The target is the bacterial UPF0235 protein A3K49_06495.

Target sequence: MRLTVRVVPNAKRERLLEEEGRVKIYLNAPPVEGAANEALIAFLAEHYQVKRNAVRIISGEKSRTKAVEIKGI

Starting minibinder sequence: SAEAARFFSTAMNKIYDAFDRYDRTRDARAALREADRILREIRSYGEKNRGRLSAEEKEQVKDLIDYAAFFVEEVEAAQ

A model of the two together, with the target as the first chain:
Amino acid sequence: MRLTVRVVPNAKRERLLEEEGRVKIYLNAPPVEGAANEALIAFLAEHYQVKRNAVRIISGEKSRTKAVEIKGI
Amino acid sequence: SAEAARFFSTAMNKIYDAFDRYDRTRDARAALREADRILREIRSYGEKNRGRLSAEEKEQVKDLIDYAAFFVEEVEAAQ
């Protein structure tokens, strides 16, 4: 499955909000590329109940808007 | 802009402080009044600055509105 994701960093209470054509995810992570991306992968793996290696950021690694692929769903 | 980034950071901290205060007091009326003040501030900022905010900065205004709305939902769900 492929998702368009908007990431909102520095959010102490994490949340996934469904929007038309994308999901918005509030993450308790600093706006540092590696930390935010790792937090996103962990969040999506838990949310979709898959292993972390099933979640891959396929574009937008340096952007708040990312394309993500999740295998097995 | 640097001014917009400071507004966004301050607004996010206000929402965080509102969550923390509600967790400590469980005073729903105070929390909802605080949320209303925060929402009005964010909306006013977005409207007042519409002509000078970038497309991404306008997205960040909406992100803050949605997060403050999440705080309202949390307070109301606990009633």

All structures and binding outcomes here come from computation, and none has been measured.

The first variant combines Q60D, Y67E and F70L in the binder's third helix. Gln60 rests against target Arg64, and Phe70 against target Arg15. Tyr67 lies across target Ala11, Arg13 and Tyr26 and hydrogen bonds to the Arg13 backbone. Predicted binding is severely impaired relative to the reference, the best design so far, which here is the starting sequence. No reliable complex emerges. Removing both aromatic rings may be costly, but the substitutions cannot be judged separately.

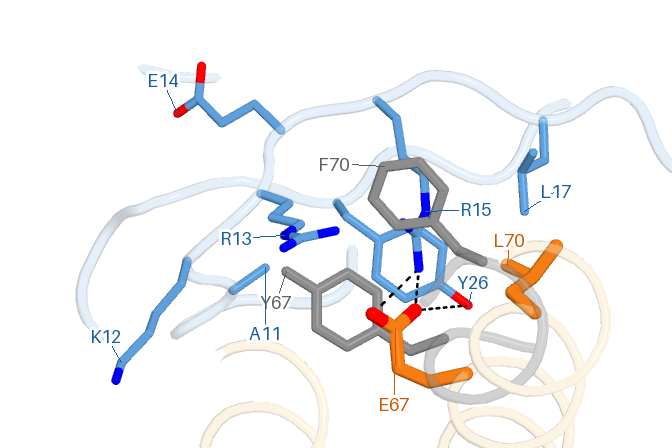
Y67E and F70L near target Ala11, Arg13, Arg15 and Tyr26, with old side chains in gray, new ones in orange and target residues in blue. Dashes in these pictures mark polar contacts in a single prediction; the description keeps to bonds found in a majority of the models.

A4F enlarges an alanine in the first helix that has no lasting contact with the target. Predicted recognition of the target is essentially intact. Phe4 also stays clear of the interface, which probably explains the tolerance, although binder Glu59 loses its salt bridge to target Arg6. The reference is unchanged.

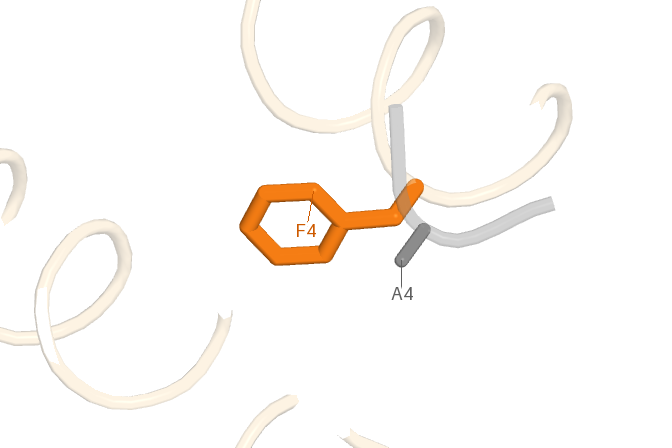
A4F, with no target residue near enough to draw.

Y16F removes the hydroxyl from a first-helix tyrosine that leans on target Lys12. Set against the reference, this variant is a far weaker predicted binder and is dropped. The model cannot place it reliably, so no contacts explain the loss. A wholly nonpolar side chain may be a poor match for this polar target loop.

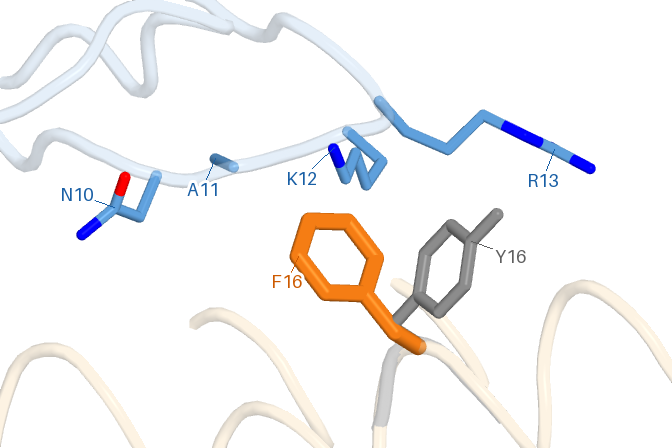
Y16F laid onto the reference pose, beside target Asn10, Ala11, Lys12 and Arg13.

F70Q replaces the ring against target Arg15 with a polar amide. By the model's reckoning, the variant is a much weaker binder than the reference, and it is set aside. Its placement is uncertain. Glutamine presumably lacks the hydrophobic bulk to cover the long arginine side chain.

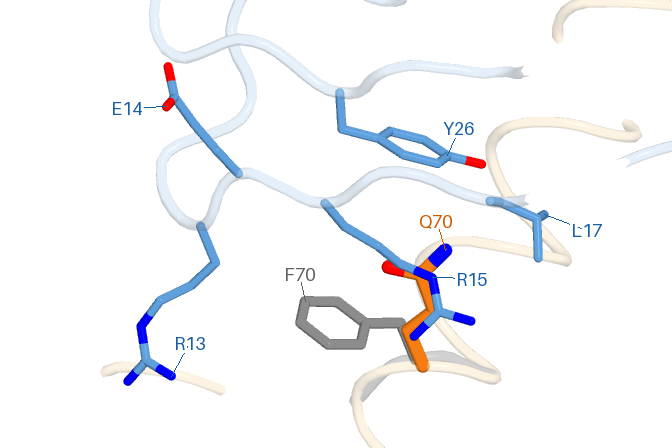
F70Q laid onto the reference pose, near target Arg13, Arg15, Leu17 and Tyr26.

Y16F, E59D and Y67F come together next. Binder Tyr16 touches target Lys12, Glu59 forms salt bridges with target Arg6 and Arg22, and Tyr67 sits against target Ala11, Arg13 and Tyr26. This variant should bind far less avidly than the reference and is not kept. It yields no dependable pose. Since Y16F alone does similar damage, little can be concluded about the other substitutions.

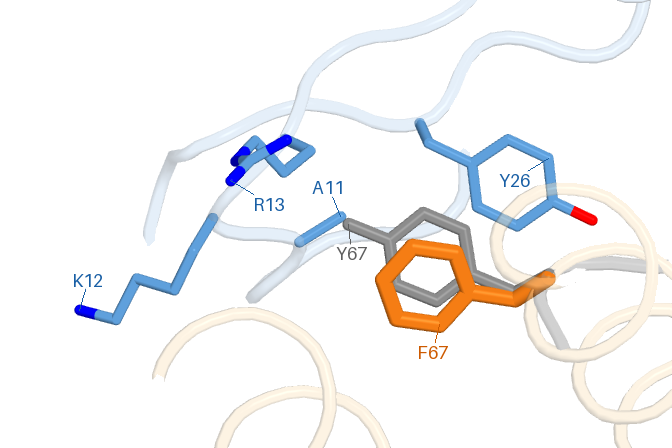
Y67F laid onto the reference pose, among target Ala11, Lys12, Arg13 and Tyr26.

E56M removes a third-helix carboxylate that pairs with target Arg6. The sequence containing it is predicted to bind much more loosely and is discarded. Met56 finds no stable partner, and binder Tyr67 no longer rests on target Arg13. A neutral side chain cannot replace the salt bridge, suggesting that charge matters here.

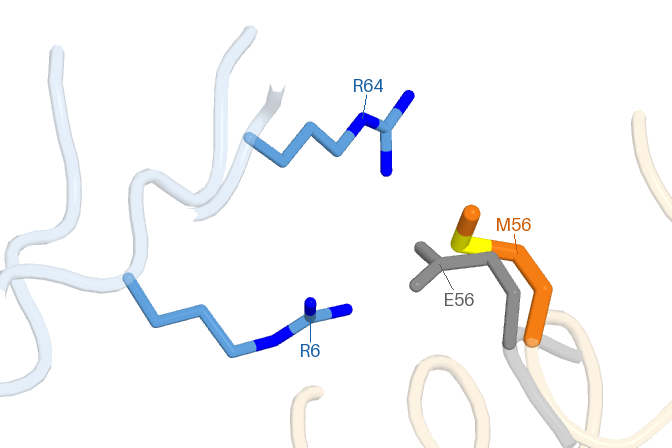
E56M beside target Arg6 and Arg64.

E56D shortens the same Arg6-facing side chain by a methylene while keeping its charge. Predicted binding is improved, and this variant becomes the reference. Asp56 pairs with both Arg6 and Arg64 of the target. In the first helix, Asn13 gains a hydrogen bond to target Asn10, Tyr16 reaches target Ala11, and Phe19 reaches target Lys12, while Tyr67 in the third helix loses its packing against target Arg13. The additional pairing and a small shift in seating may both contribute.

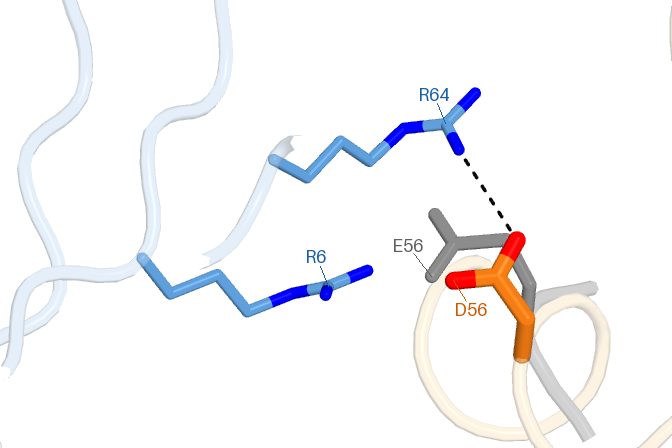
E56D with target Arg6 and Arg64.

Y67A, F70M and E74M alter the later turns of the third helix. Tyr67 covers target Ala11 and Tyr26 and hydrogen bonds to the backbone of target Lys12 and Arg13. Phe70 meets target Arg15, and Glu74 pairs with target Arg13. Predicted recognition is far poorer, so the reference stands. Ala67 retains only Tyr26, Met70 spreads over Arg15, Leu17 and Tyr26, and Met74 just grazes Arg13. Several first-helix contacts with the target's Asn10 to Lys12 stretch also disappear. The lost hydrogen bonds and salt bridge plausibly outweigh the added packing, though no substitution is isolated.

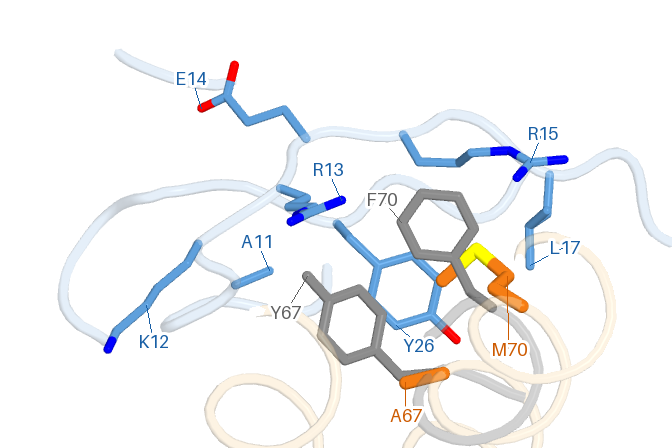
Y67A and F70M near target Ala11, Lys12, Arg13, Arg15, Leu17 and Tyr26.

F8Y adds a hydroxyl to a first-helix ring with no persistent target contact. Set against the reference, the variant is a weaker predicted binder and is not retained. Tyr8 brushes target Val8, while binder Asn13 loses its hydrogen bond to target Asn10, and binder Asp56 and Glu59 give up contacts with target Arg6. The hydroxyl may nudge the binder out of position without gaining a useful partner.

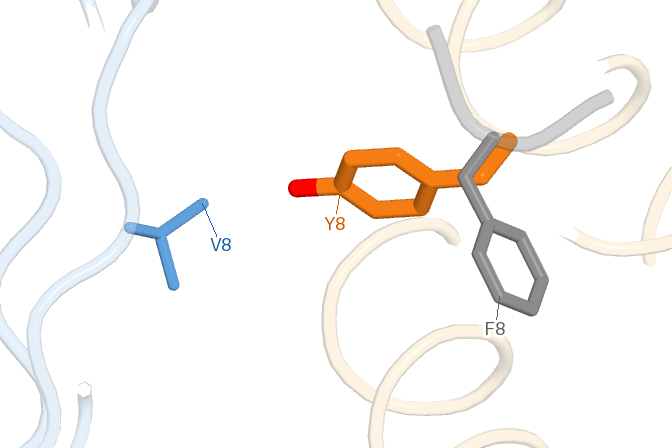
F8Y next to target Val8.

Q60D, now on its own, puts a short acid in place of the glutamine that lies against target Arg64 and hydrogen bonds to it. By the model's reckoning, this is a much weaker binder, and Gln60 stays. Asp60 forms salt bridges with target Arg6 and Arg64, but binder Asp56 loses its own to Arg6. The neighboring aspartates may compete for that arginine, so new salt bridges need not mean a net gain.

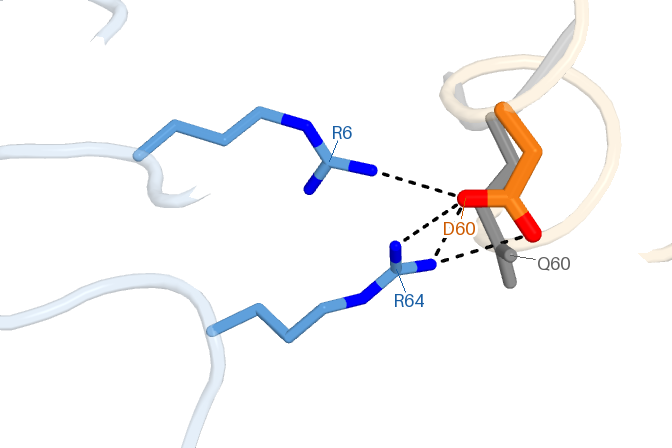
Q60D with target Arg6 and Arg64.

D23S replaces the first-helix aspartate that pairs with target Arg13. The variant should bind far less avidly than the reference and is dropped. Ser23 holds no lasting contact. Binder Phe70 now touches Arg13, and binder Arg26 no longer sits close to that like charge, but neither change appears to make up for the missing salt bridge.

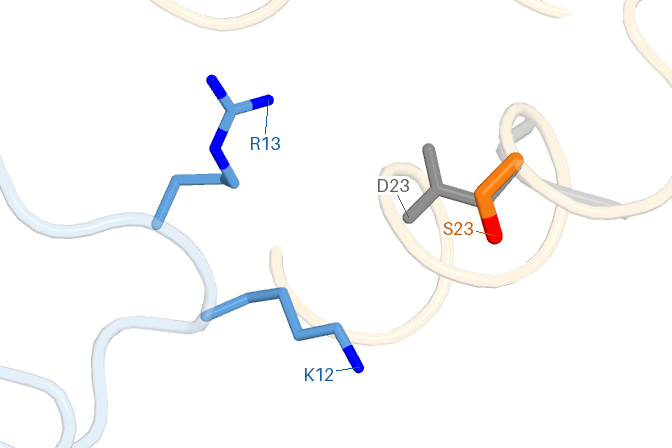
D23S near target Lys12 and Arg13.

F19H, D20G and E59A span the first and third helices. Phe19 lies against target Lys12 and Arg13, Asp20 pairs with Lys12, and Glu59 pairs with target Arg6 and Arg22. The sequence containing them is predicted to bind much more loosely and is not carried forward. His19 keeps the ring's contacts, whereas Gly20 and Ala59 only skim Lys12 and Arg6, respectively. Losing the acids is a likely cause, and glycine may also destabilize the helix, but these effects cannot be separated.

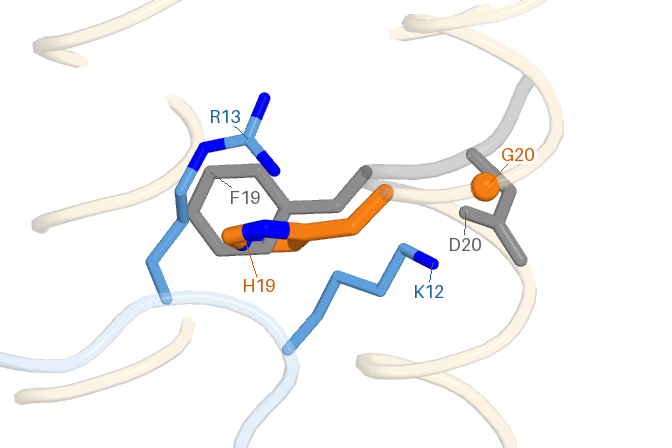
F19H and D20G beside target Lys12 and Arg13.

D63V changes an aspartate in the middle of the third helix. It forms salt bridges with target Arg6 and Lys24, touches target Val8, and has a backbone hydrogen bond with target Tyr26. Predicted binding is severely impaired, and Asp63 is kept. No trustworthy pose results. Valine probably leaves the target's positive charges without a partner and is also less suited to a helix.

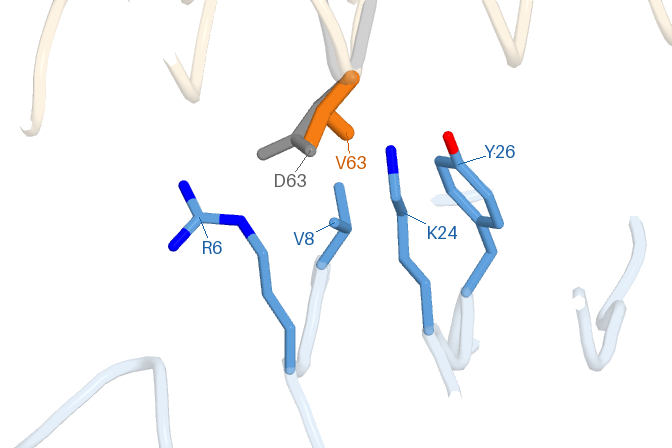
D63V laid onto the reference pose, among target Arg6, Val8, Lys24 and Tyr26.

D63Y puts a large ring with a hydroxyl at the same site between target Arg6 and Lys24. Predicted recognition is far poorer, leaving the reference unchanged. Again the model finds no convincing complex. With both a small and a large neutral replacement faring badly, the carboxylate is the likely requirement.

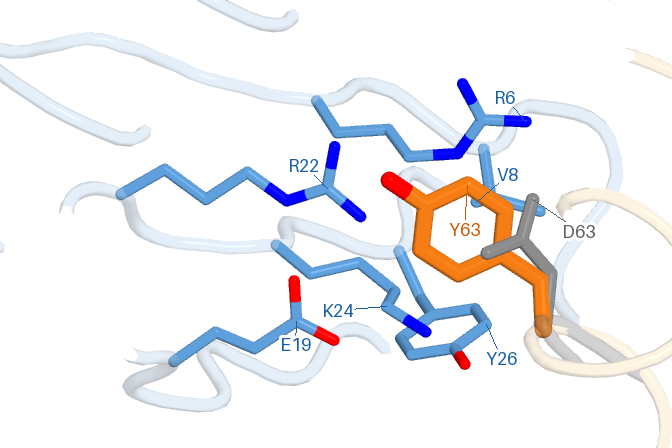
D63Y laid onto the reference pose, near target Arg6, Val8, Glu19, Arg22, Lys24 and Tyr26.

Y16N swaps the ring resting on target Ala11 and Lys12 for a small amide. Set against the reference, the variant is a stronger predicted binder and takes its place. Asn16 hydrogen bonds to the backbone of target Asn10 and Lys12 while staying against Lys12. Binder Phe70 gains contact with target Arg13, although binder Met12, Asn13 and Phe19 lose contacts along the loop. Together with Y16F, this suggests that a polar group matters more than ring size, with asparagine well placed to satisfy exposed backbone.

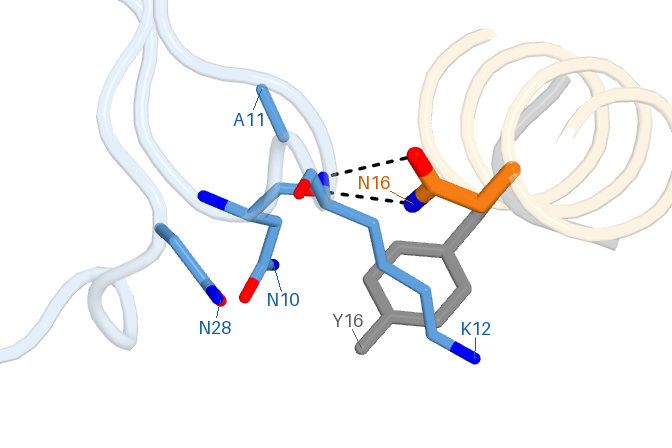
Y16N beside target Asn10, Ala11, Lys12 and Asn28.

A31G, D56E and Q60E follow. Ala31, in the second helix, has no regular target contact, Asp56 pairs with target Arg6, and Gln60 hydrogen bonds to target Arg64. By the model's reckoning, this is a stronger binder, and it becomes the reference. Gly31 stays off the interface, the restored Glu56 pairs with Arg6, and Glu60 forms a salt bridge with Arg64. The longer acids may each reach a separate arginine, avoiding the competition suspected with Asp60. No single substitution can take the credit.

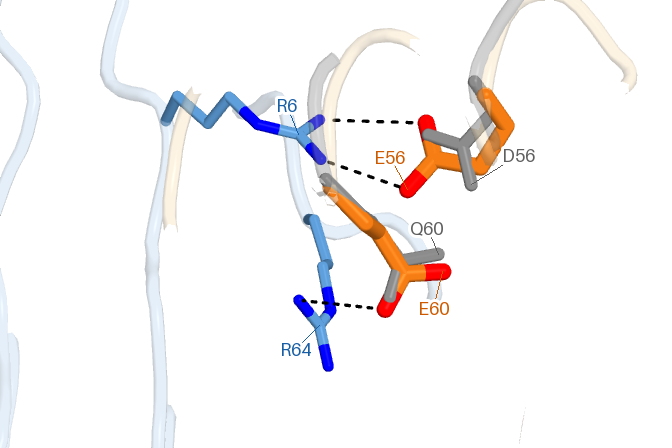
Q60E and D56E with target Arg6 and Arg64.

F70I exchanges the ring against target Arg13 and Arg15 for a branched aliphatic side chain. The variant should bind about as avidly as the reference, which keeps Phe70. Ile70 nestles against target Arg15, Leu17 and Tyr26. Binder Glu74 takes over the Arg15 salt bridge from Glu73 and lies against Arg13, and binder Met12 gains contact with target Ala11. Given the F70Q result, hydrophobic bulk seems to matter more here than aromaticity.

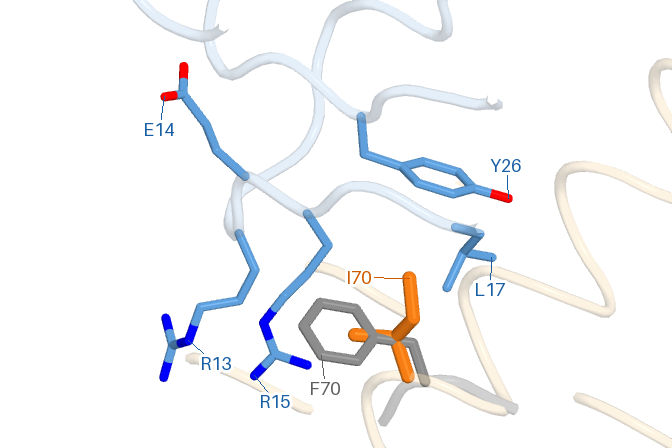
F70I near target Arg13, Arg15, Leu17 and Tyr26.

D66A trims a third-helix aspartate that touches target Leu17 and pairs with target Lys24, while sitting close to the like charge of target Glu19. The sequence containing it is predicted to bind much more loosely and is not kept. The binder adopts a different pose, in which Ala66 has no stable contact. The Lys24 salt bridge probably helps set the orientation and outweighs any repulsion from Glu19.

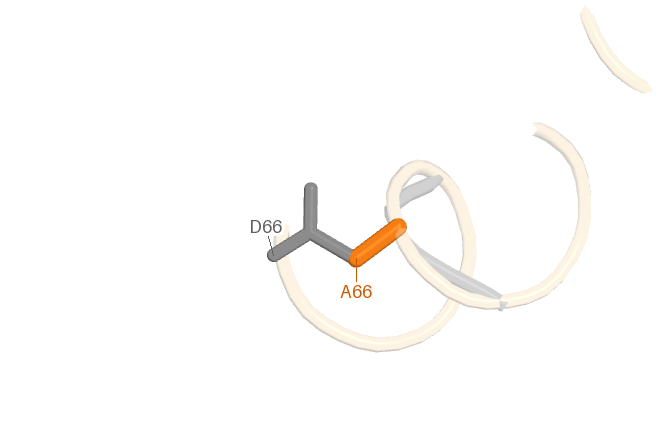
D66A with the old binder laid onto the new pose, where no target residue is near enough to draw.

The best design overall carries Y16N, A31G and Q60E, with position 56 back at its original glutamate. Its interface is modelled with confidence, and it is predicted to bind far better than the starting design.

Final sequence: SAEAARFFSTAMNKINDAFDRYDRTRDARAGLREADRILREIRSYGEKNRGRLSAEEKEEVKDLIDYAAFFVEEVEAAQ

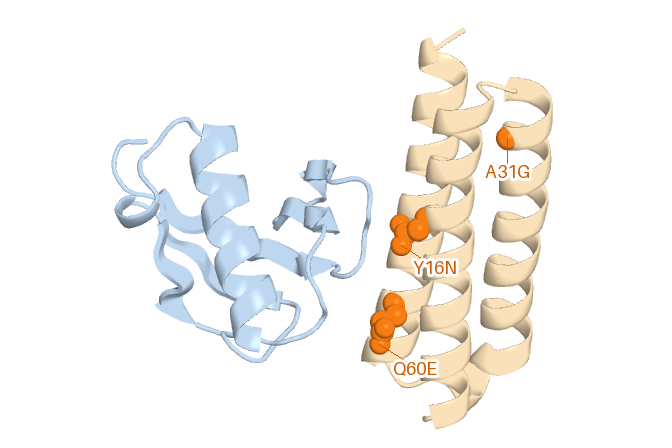
The final complex, with the target in pale blue, the binder in pale orange and side chains that differ from the start as orange spheres.

The predictions favor an acidic binder face that complements the target's arginines and lysines. On the third helix, they favor Asp63 between target Arg6 and Lys24, Asp66 beside Lys24, and an acid at position 56 for Arg6. Glu60 facing target Arg64 and Glu59 facing target Arg6 and Arg22 fit this pattern, though neither is tested alone. On the first helix, Asp23 pairs with target Arg13, Asp20 appears to do similar work at target Lys12, and a small polar Asn16 engages the loop backbone.

Among these charges, the predictions favor a bulky hydrophobic residue at position 70, either phenylalanine or isoleucine, against target Arg15. Tyr67 also seems worth keeping for its packing and backbone hydrogen bonds, although it is only ever changed in combination. They disfavor neutral replacements at binder positions 23, 56, 63 and 66, aspartate at 60 alongside Asp56, phenylalanine at 16, glutamine at 70 and tyrosine at 8.